Scientist: A lone tryptophan sits among the helices of this site on a ribbon-helix-helix domain-containing protein from Alphaproteobacteria. The target sequence is MSISVTPKKRGRPATGRDPTITVRLPPIVVQQIDDWAEARGVSRSEAIRAMIMAALEAGGLSSQPGI

The starting antibody Fv is VH: QVQLVQSGAEVAKPGTSVKLSCKASGYTSTKSAIQWVKQRPGQGLEWIGTIFIRNGRTGYAQKFQGKATLTADKSSKTVYMHLSSLASEDSAVYYCARIIFSDKISTDYWGQGTSVTVSS VL: DIVMTQSHLSMSTSLGDPVSITCKASQDIQRFLAWYQQKPGQSPRRLIYSASKREIGVPDRFTGSGAGTDFTFTISSVQAEDLAVYYCQQLFYPPMTFGGGTKLEIK

The two are predicted to dock like this:
């Protein structure tokens, strides 16, 4: 498994410079992503980016420093 | 051309219910999400909920749980909103709306609105 | 629920002047923010989506900016036909709440 770089700094429009990653997902999960995207009027890619960014922020480290 | 056509105005007595409809017509995408929005006279927009025509899944604002029920008829591309136990605060214009989206174009479509008047 | 706050309920301006309307989200909504125009007696019309993208057919005097929690909608030179109420809506987390609206009046 080699997921190396996913989110870059926010606020910049997609430039085609961000690395591309490929993963396999169950069809039901793809449908759920597409439903999420559809309700918000965004592309599948935008939906995935938003979900990943939100998950990384929510799953951030505890308030404890790395000691 | 995509259009959302809503059913006609309703006048109803308190304690009764009404069923409103919203039908998509014209050029159509495979997109199926329809949101519903309430607007009382002289007031702002309130989000009621969303329904997906494809699979009938719904989501509601807590304020409208038990008040509004969204259903869909996949074959006719029509969604319905049932409003129960009508009271004066339910007097409003109700809109349906959807987004048609492709890689480079996004367009928002709103129905013309359905007026519901709950009179004593 | 995410609360969307538009700080001014109404604004009065002169033809040709710029005007800016603000919208604040109670939590981070990334760029999932739309701006709507509603003229008297009409359905809402989306002008801006994804915080800053103009809908097709919307004049370039209408712009949107911001991300996260703070968003701004600007009309660079107000025209008579811009008399309307303007709403923001967040589309990040259900319920997809609207701001309270800002009524633009022309002196």
């Amino acid at each position: 498994m080699s997921i190396s770089v996913t989110p870059k700094k926010r606020g910049r429009p997609a430039t085609g410079r961000d690395p591309t990653i490929t993963v396999r997902l169950p069809p039901i999960v793809v449908q759920q992503i597409d439903d999420w995207a559809e309700a918000r009027g965004v592309s599948r890619s935008e939906a995935i980016r938003a979900m990943i960014m939100a998950a990384l922020e929510a799953g951030g480290l505890s308030s404890q420093p790395g000691i | 051309q995509v259009q959302l056509v809503q059913s006609g105005a309703e006048v109803a007595k308190p304690g009764t219910s009404v069923k409103l409809s919203c039908k998509a017509s014209g050029y159509t995408s495979t997109k199926s999400a329809i949101q519903w929005v309430k607007q009382r006279p002289g007031q702002g927009l309130e989000w009621i909920g969303t329904i997906f025509i494809r699979n009938g899944r719904t989501g509601y604002a807590q304020k409208f749980q038990g008040k509004a029920t969204l259903t869909a008829d996949k074959s006719s591309k029509t969604v319905y909103m049932h409003l129960s136990s009508l009271a004066s605060e339910d007097s409003a214009v109700y809109y349906c709306a959807r987004i048609i989206f492709s890689d480079k174009i996004s367009t928002d479509y709103w129905g013309q609105g359905t007026s519901v008047t709950v009179s004593s | 629920d995410i609360v969307m706050t538009q700080s001014h309920l109404s604004m009065s301006t002169s033809l040709g002047d710029p005007v800016s309307i603000t919208c604040k989200a109670s939590q981070d909504i990334q760029r999932f923010l739309a701006w709507y125009q509603q003229k008297p007696g009409q359905s809402p019309r989306r002008l801006i989506y994804s915080a800053s993208k103009r809908e097709i057919g919307v004049p370039d005097r209408f712009t949107g900016s911001g991300a996260g929690t703070d968003f701004t909608f600007t009309i660079s030179s107000v025209q008579a036909e811009d008399l309307a109420v303007y709403y923001c809506q967040q589309l990040f987390y259900p319920p997809m709440t609207f701001g309270g609206g800002t009524k633009l009046e022309i002196k």

Colleague: That is Trp36, near Arg40 and the acidic Asp35 and Glu38. Antibody residues carry HC or LC for heavy or light chain, numbered sequentially along each; unlabelled residues are the target's. All structures and outcomes here are computed from modelled interfaces, not measured.

Scientist: LC Arg31 has no steady contact, and LC Met96 rests against Arg40. What affinity change is expected from LC R31Q with M96W?

Colleague: A decrease. No reliable pose emerges. Tryptophan may crowd Arg40, but either mutation could be responsible.

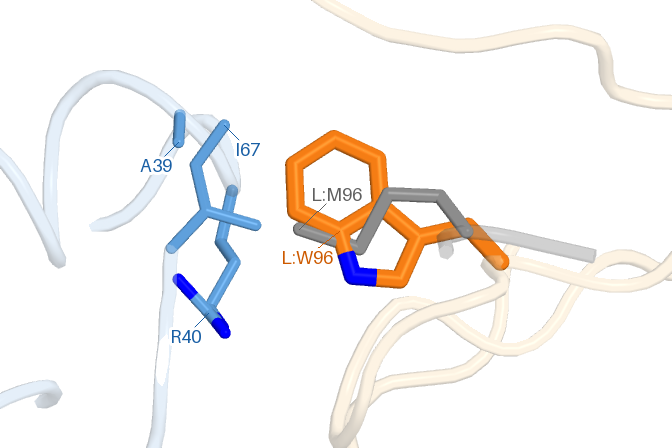
LC M96W beside Ala39, Arg40 and Ile67, with old side chains gray, new ones orange and target residues blue. In every panel, a dashed line is a polar contact in that particular model; the description keeps to bonds found in a majority of the models.

Scientist: LC Asp28 lies near the similarly charged Glu57. Would LC D28Y be a stronger or weaker candidate?

Colleague: Weaker, by prediction, with an uncertain pose. Removing a repulsion sounds helpful, and the contacts don't explain the decline.

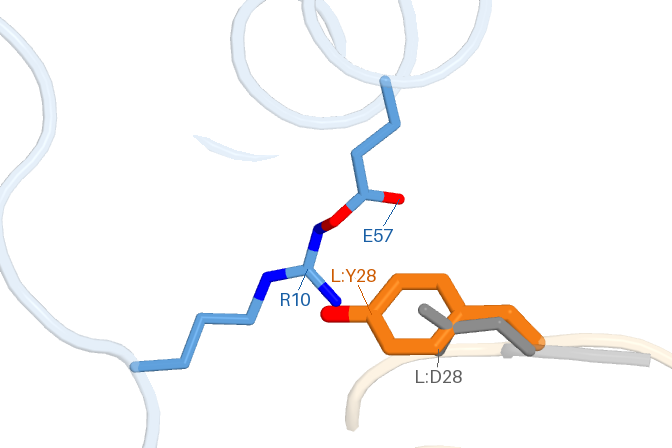
LC D28Y laid onto the earlier pose, with Arg10 and Glu57.

Scientist: HC Ser32 hydrogen-bonds to Glu38, while HC Phe52 covers Asp35, Glu38 and Ala39. Is HC S32N with F52V a gain, a loss or neutral?

Colleague: A predicted loss. The antibody has no dependable placement, and these two changes beside Glu38 can't be separated here.

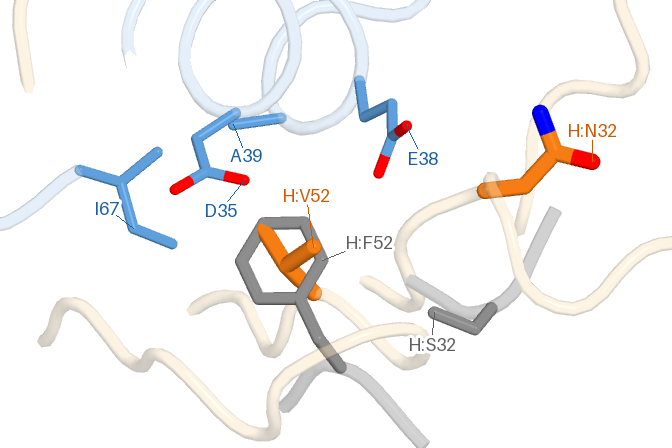
HC S32N and F52V near Asp35, Glu38 and Ala39.

Scientist: In CDR-H3, HC Ile100 makes no lasting contact, and HC Phe101 lies along the Gly41, Val42 and Ser43 loop. What would you anticipate from HC I100F with F101Y?

Colleague: An improvement in predicted binding, making this the running best. HC Tyr101 covers the same loop, HC Phe100 stays off the target, and LC Met96 loses touch with Arg40. Those contacts don't account for the gain.

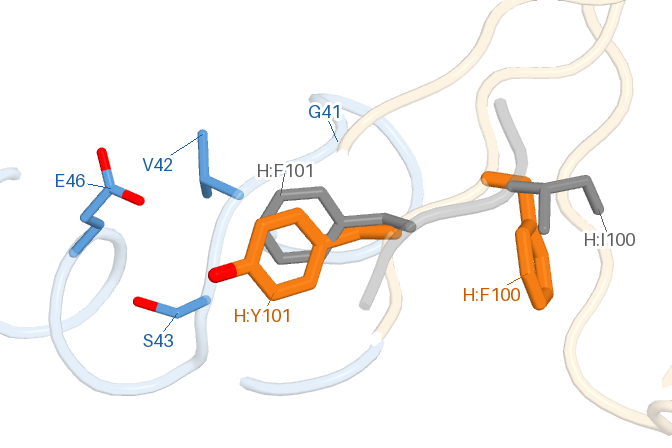
HC I100F and F101Y near Gly41, Val42 and Ser43, with the old binder laid onto the new pose.

Scientist: HC Arg57 forms a salt bridge with Asp35. How should HC R57F change affinity?

Colleague: It is expected to fall. Phenylalanine finds no steady partner. LC Met96 regains Arg40, but LC Leu91 stops packing there, and the HC Arg54 bridge to Glu38 and HC Asn55 hydrogen bond to Asp35 disappear. The positive charge probably steadies a wider polar network.

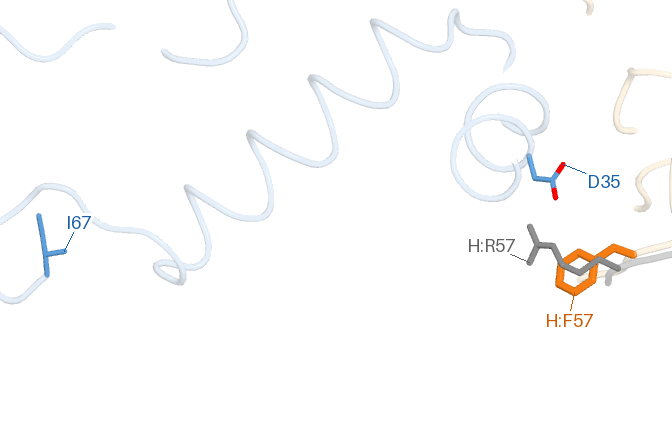
HC R57F with Asp35 and Ile67.

Scientist: HC Phe52 still lies against Asp35, Glu38 and Ala39. Is HC F52V alone stronger or weaker?

Colleague: Stronger in the prediction, and it becomes the running best. Valine touches Glu38 and Ala39, HC Thr50 reaches Ala39 and Ile67, and HC Arg54 packs against Glu38. A smaller side chain may let CDR-H2 settle closer. The earlier loss may therefore reflect HC S32N or the pairing, though CDR-H3 has also changed.

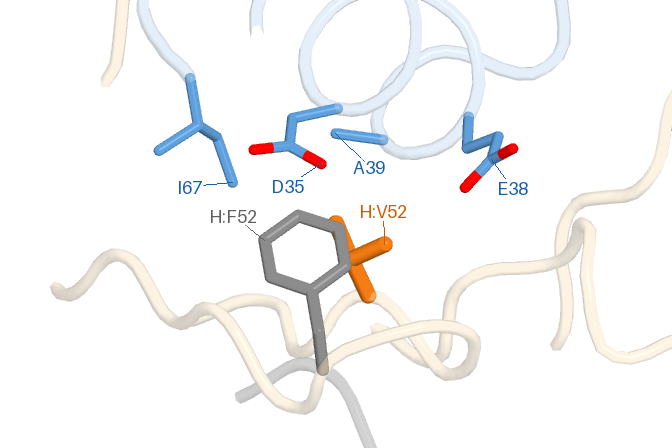
HC F52V with Asp35, Glu38, Ala39 and Ile67.

Scientist: HC Arg54 bridges to Asp35 and Glu38; HC Arg57 bridges to Asp35 and touches Ile67. How would you label HC R54Y with R57W?

Colleague: A large predicted loss, without a credible pose. Aromatic rings cannot replace salt bridges, so the acidic patch presumably lacks partners.

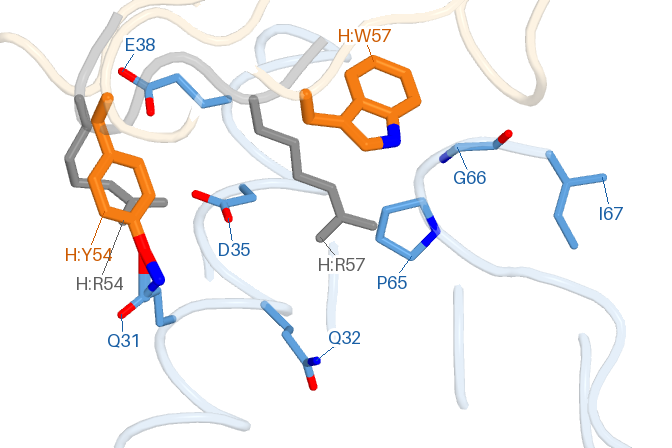
HC R54Y and R57W around Asp35, Glu38 and Ile67.

Scientist: HC Ala33 touches Ala39. LC Phe92 leans on Trp36, and its backbone hydrogen-bonds to Arg40. What if we try HC A33E with LC F92D?

Colleague: Expect a steep decline. The pose becomes unreliable. Both mutations put charge against nonpolar surface, which is probably costly, though their shares are unknown.

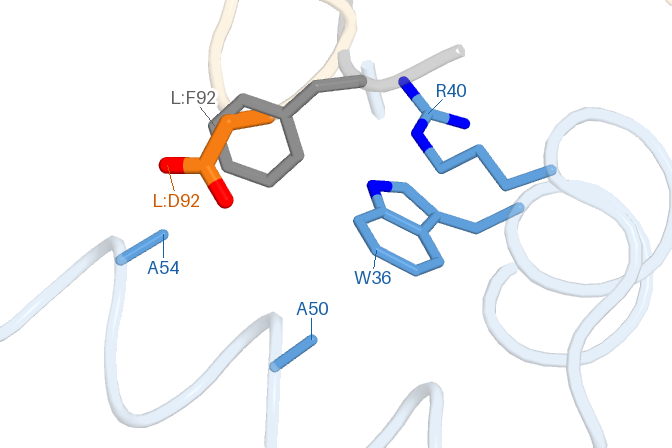
LC F92D with Trp36, Arg40, Ala50 and Ala54.

Scientist: Neither HC Thr107 nor HC Asp108 steadily touches the target. What is the expected affinity change for HC T107Y with D108M?

Colleague: A predicted increase, so both join the running best. Neither new residue makes steady contact, while packing lapses between HC Thr50 and Ile67, and between LC Leu91 and Arg40. The contacts offer no explanation; an effect on CDR-H3 shape is only a guess.

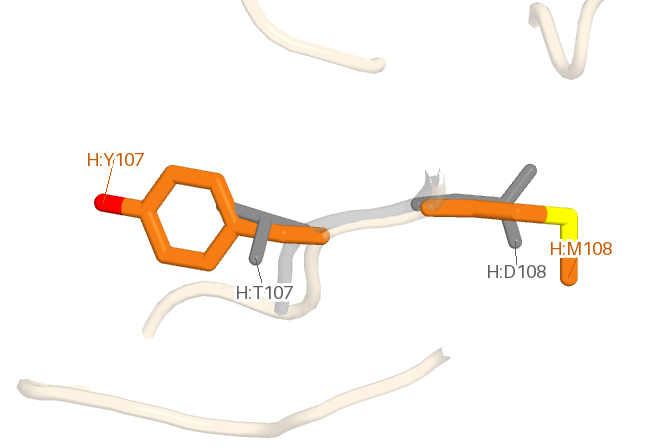
HC T107Y and D108M, with no target residue close enough to draw.

Scientist: HC Thr50 meets Ala39, and HC Ile99 sits against Arg40 and Gly41. Would HC T50E with I99T bind more strongly or weakly?

Colleague: More weakly, the prediction suggests. HC Glu50 only grazes Ala39, HC Thr99 keeps just Gly41, and HC Val52 loses Ala39. Together, the more polar side chains seem to loosen the packing.

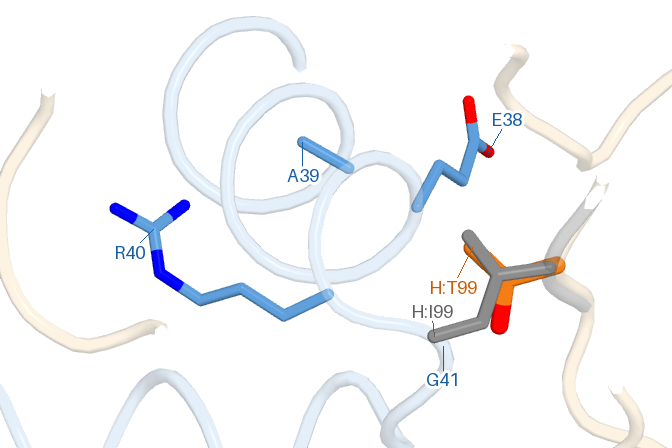
HC I99T with Ala39, Arg40 and Gly41.

Scientist: HC Ser32 now just brushes Glu38, and HC Asn55 hydrogen-bonds to Asp35. Gain, loss or neutral for HC S32R with N55S?

Colleague: Neutral, as computed, so the running best stands. HC Arg32 forms no salt bridge and still scarcely meets Glu38, which HC Val52 now touches. HC Ser55 keeps the hydrogen bond, suggesting either small polar residue serves.

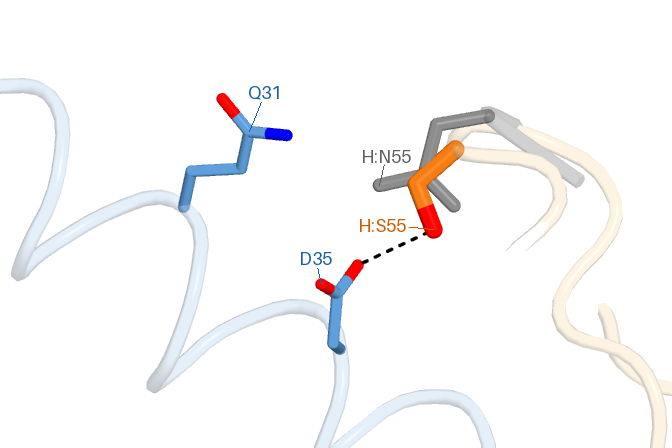
HC N55S with Gln31 and Asp35.

Scientist: HC Ala33 remains against Ala39. What do you anticipate for HC A33D?

Colleague: A sharp decline in predicted binding. Aspartate only skims Ala39 and Ile67, and both HC Thr50 and HC Val52 lose Ala39. HC Arg54 shifts its packing from Glu38 to Gln31, while HC Ser32 and HC Tyr101 pick up Glu38. This snug spot appears to reject a carboxylate, consistent with the candidate containing HC A33E.

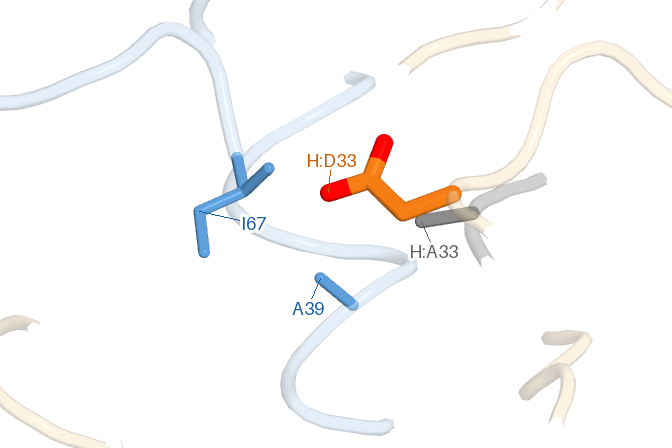
HC A33D with Ala39 and Ile67, the old binder laid onto the new pose.

Scientist: LC Asp28 still faces Glu57. What affinity change is expected for LC D28E?

Colleague: None to speak of, and it isn't kept. Glutamate leaves the same like charges close together, so presumably little changes.

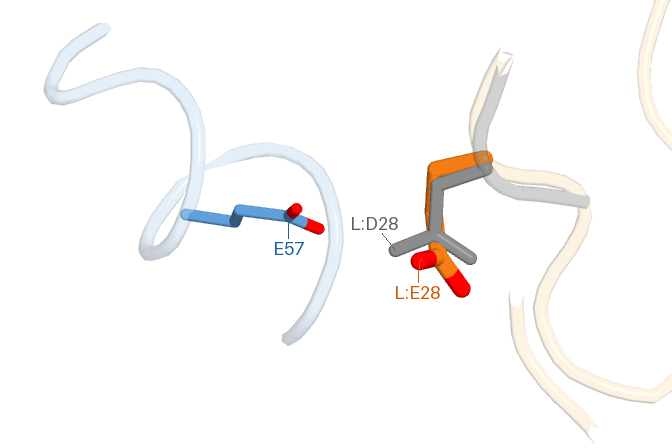
LC D28E with Glu57, the old binder laid onto the new pose.

Scientist: LC Phe92 has its ring on Trp36 and its backbone bonded to Arg40. Is LC F92L stronger or weaker?

Colleague: Neither; it is modelled as equivalent, so phenylalanine stays. Leucine preserves both interactions, and LC Phe32 gains contact with Arg40. Hydrophobic bulk seems sufficient without a ring.

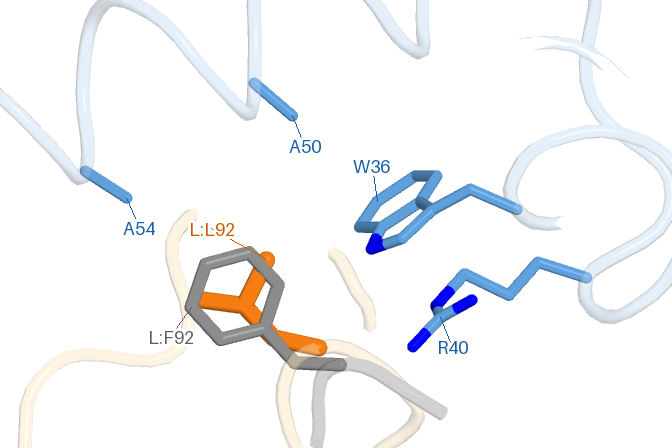
LC F92L with Trp36, Arg40, Ala50 and Ala54.

Scientist: HC Lys31 lies against Glu38, and HC Ile99 against Arg40 and Gly41. Which label fits HC K31I with I99F?

Colleague: Loss, by prediction. HC Phe99 keeps both contacts, but HC Ile31 leaves Glu38. HC Arg54 stops packing there too, although HC Val52 starts. Removing a positive charge near Glu38 may hurt, but the added ring could also contribute.

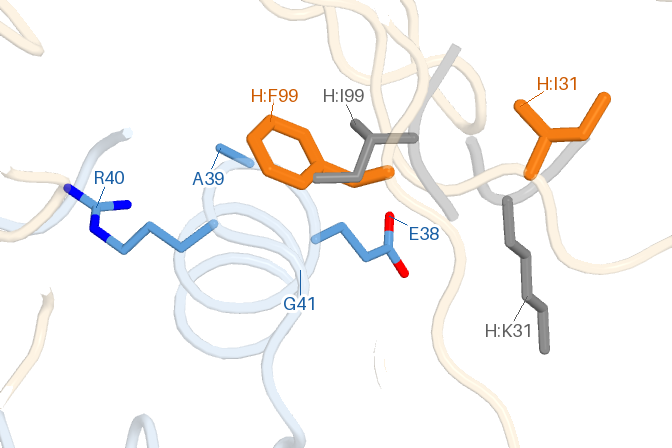
HC K31I and I99F with Glu38, Arg40 and Gly41.

Scientist: HC Tyr101 spans Gly41, Val42 and Ser43. What would you anticipate from HC Y101Q?

Colleague: Essentially no predicted change, so tyrosine remains. Glutamine spans the same residues, and HC Thr50 regains Ile67. This loop apparently doesn't require an aromatic partner.

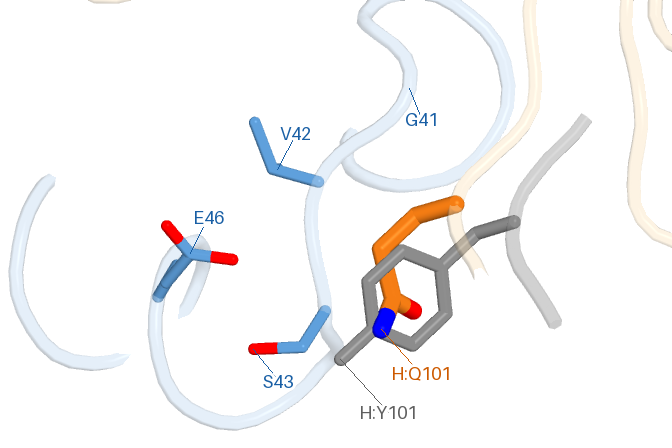
HC Y101Q with Gly41, Val42, Ser43 and Glu46.

Scientist: Which design comes out best overall?

Colleague: The one with HC F52V, I100F, F101Y, T107Y and D108M, and an unchanged LC. Its predicted binding is far better than the start's, with a confidently modelled interface. Its sequence is VH: QVQLVQSGAEVAKPGTSVKLSCKASGYTSTKSAIQWVKQRPGQGLEWIGTIVIRNGRTGYAQKFQGKATLTADKSSKTVYMHLSSLASEDSAVYYCARIFYSDKISYMYWGQGTSVTVSS VL: DIVMTQSHLSMSTSLGDPVSITCKASQDIQRFLAWYQQKPGQSPRRLIYSASKREIGVPDRFTGSGAGTDFTFTISSVQAEDLAVYYCQQLFYPPMTFGGGTKLEIK

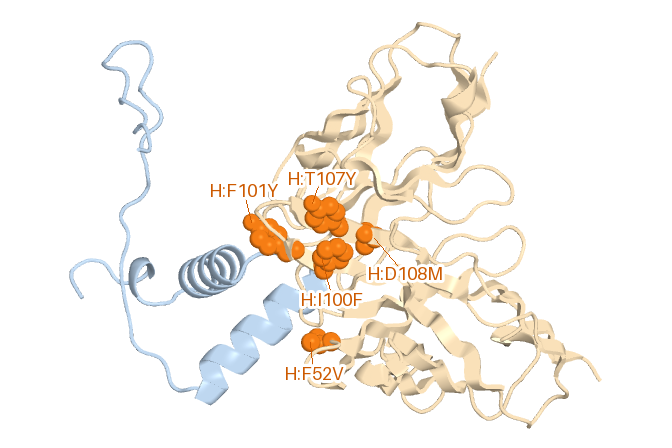
The final complex, with the target pale blue, the binder pale orange and side chains differing from the start as orange spheres.

Scientist: So what does this target want from a binder?

Colleague: The predictions favor positive charge facing Asp35 and Glu38, from HC Arg54, HC Arg57 and perhaps HC Lys31, with a small hydrogen-bonding residue at HC 55. Around Ala39 they favor compact, uncharged side chains: HC Ala33, HC Thr50 and HC Val52.

HC Ile99 and LC Met96 pack against Arg40, which also bonds to the backbone at LC 91 and 92. Trp36 suits hydrophobic partners, namely LC Phe32 and either phenylalanine or leucine at LC 92. The loop from Gly41 to Ser43 accepts tyrosine or glutamine at HC 101. The paired CDR-H3 changes are worth keeping, though contacts don't explain their benefit.

The predictions argue against acids beside Ala39, aromatics replacing the CDR-H2 arginines, and tyrosine at LC 28, even though it removes an apparent charge clash.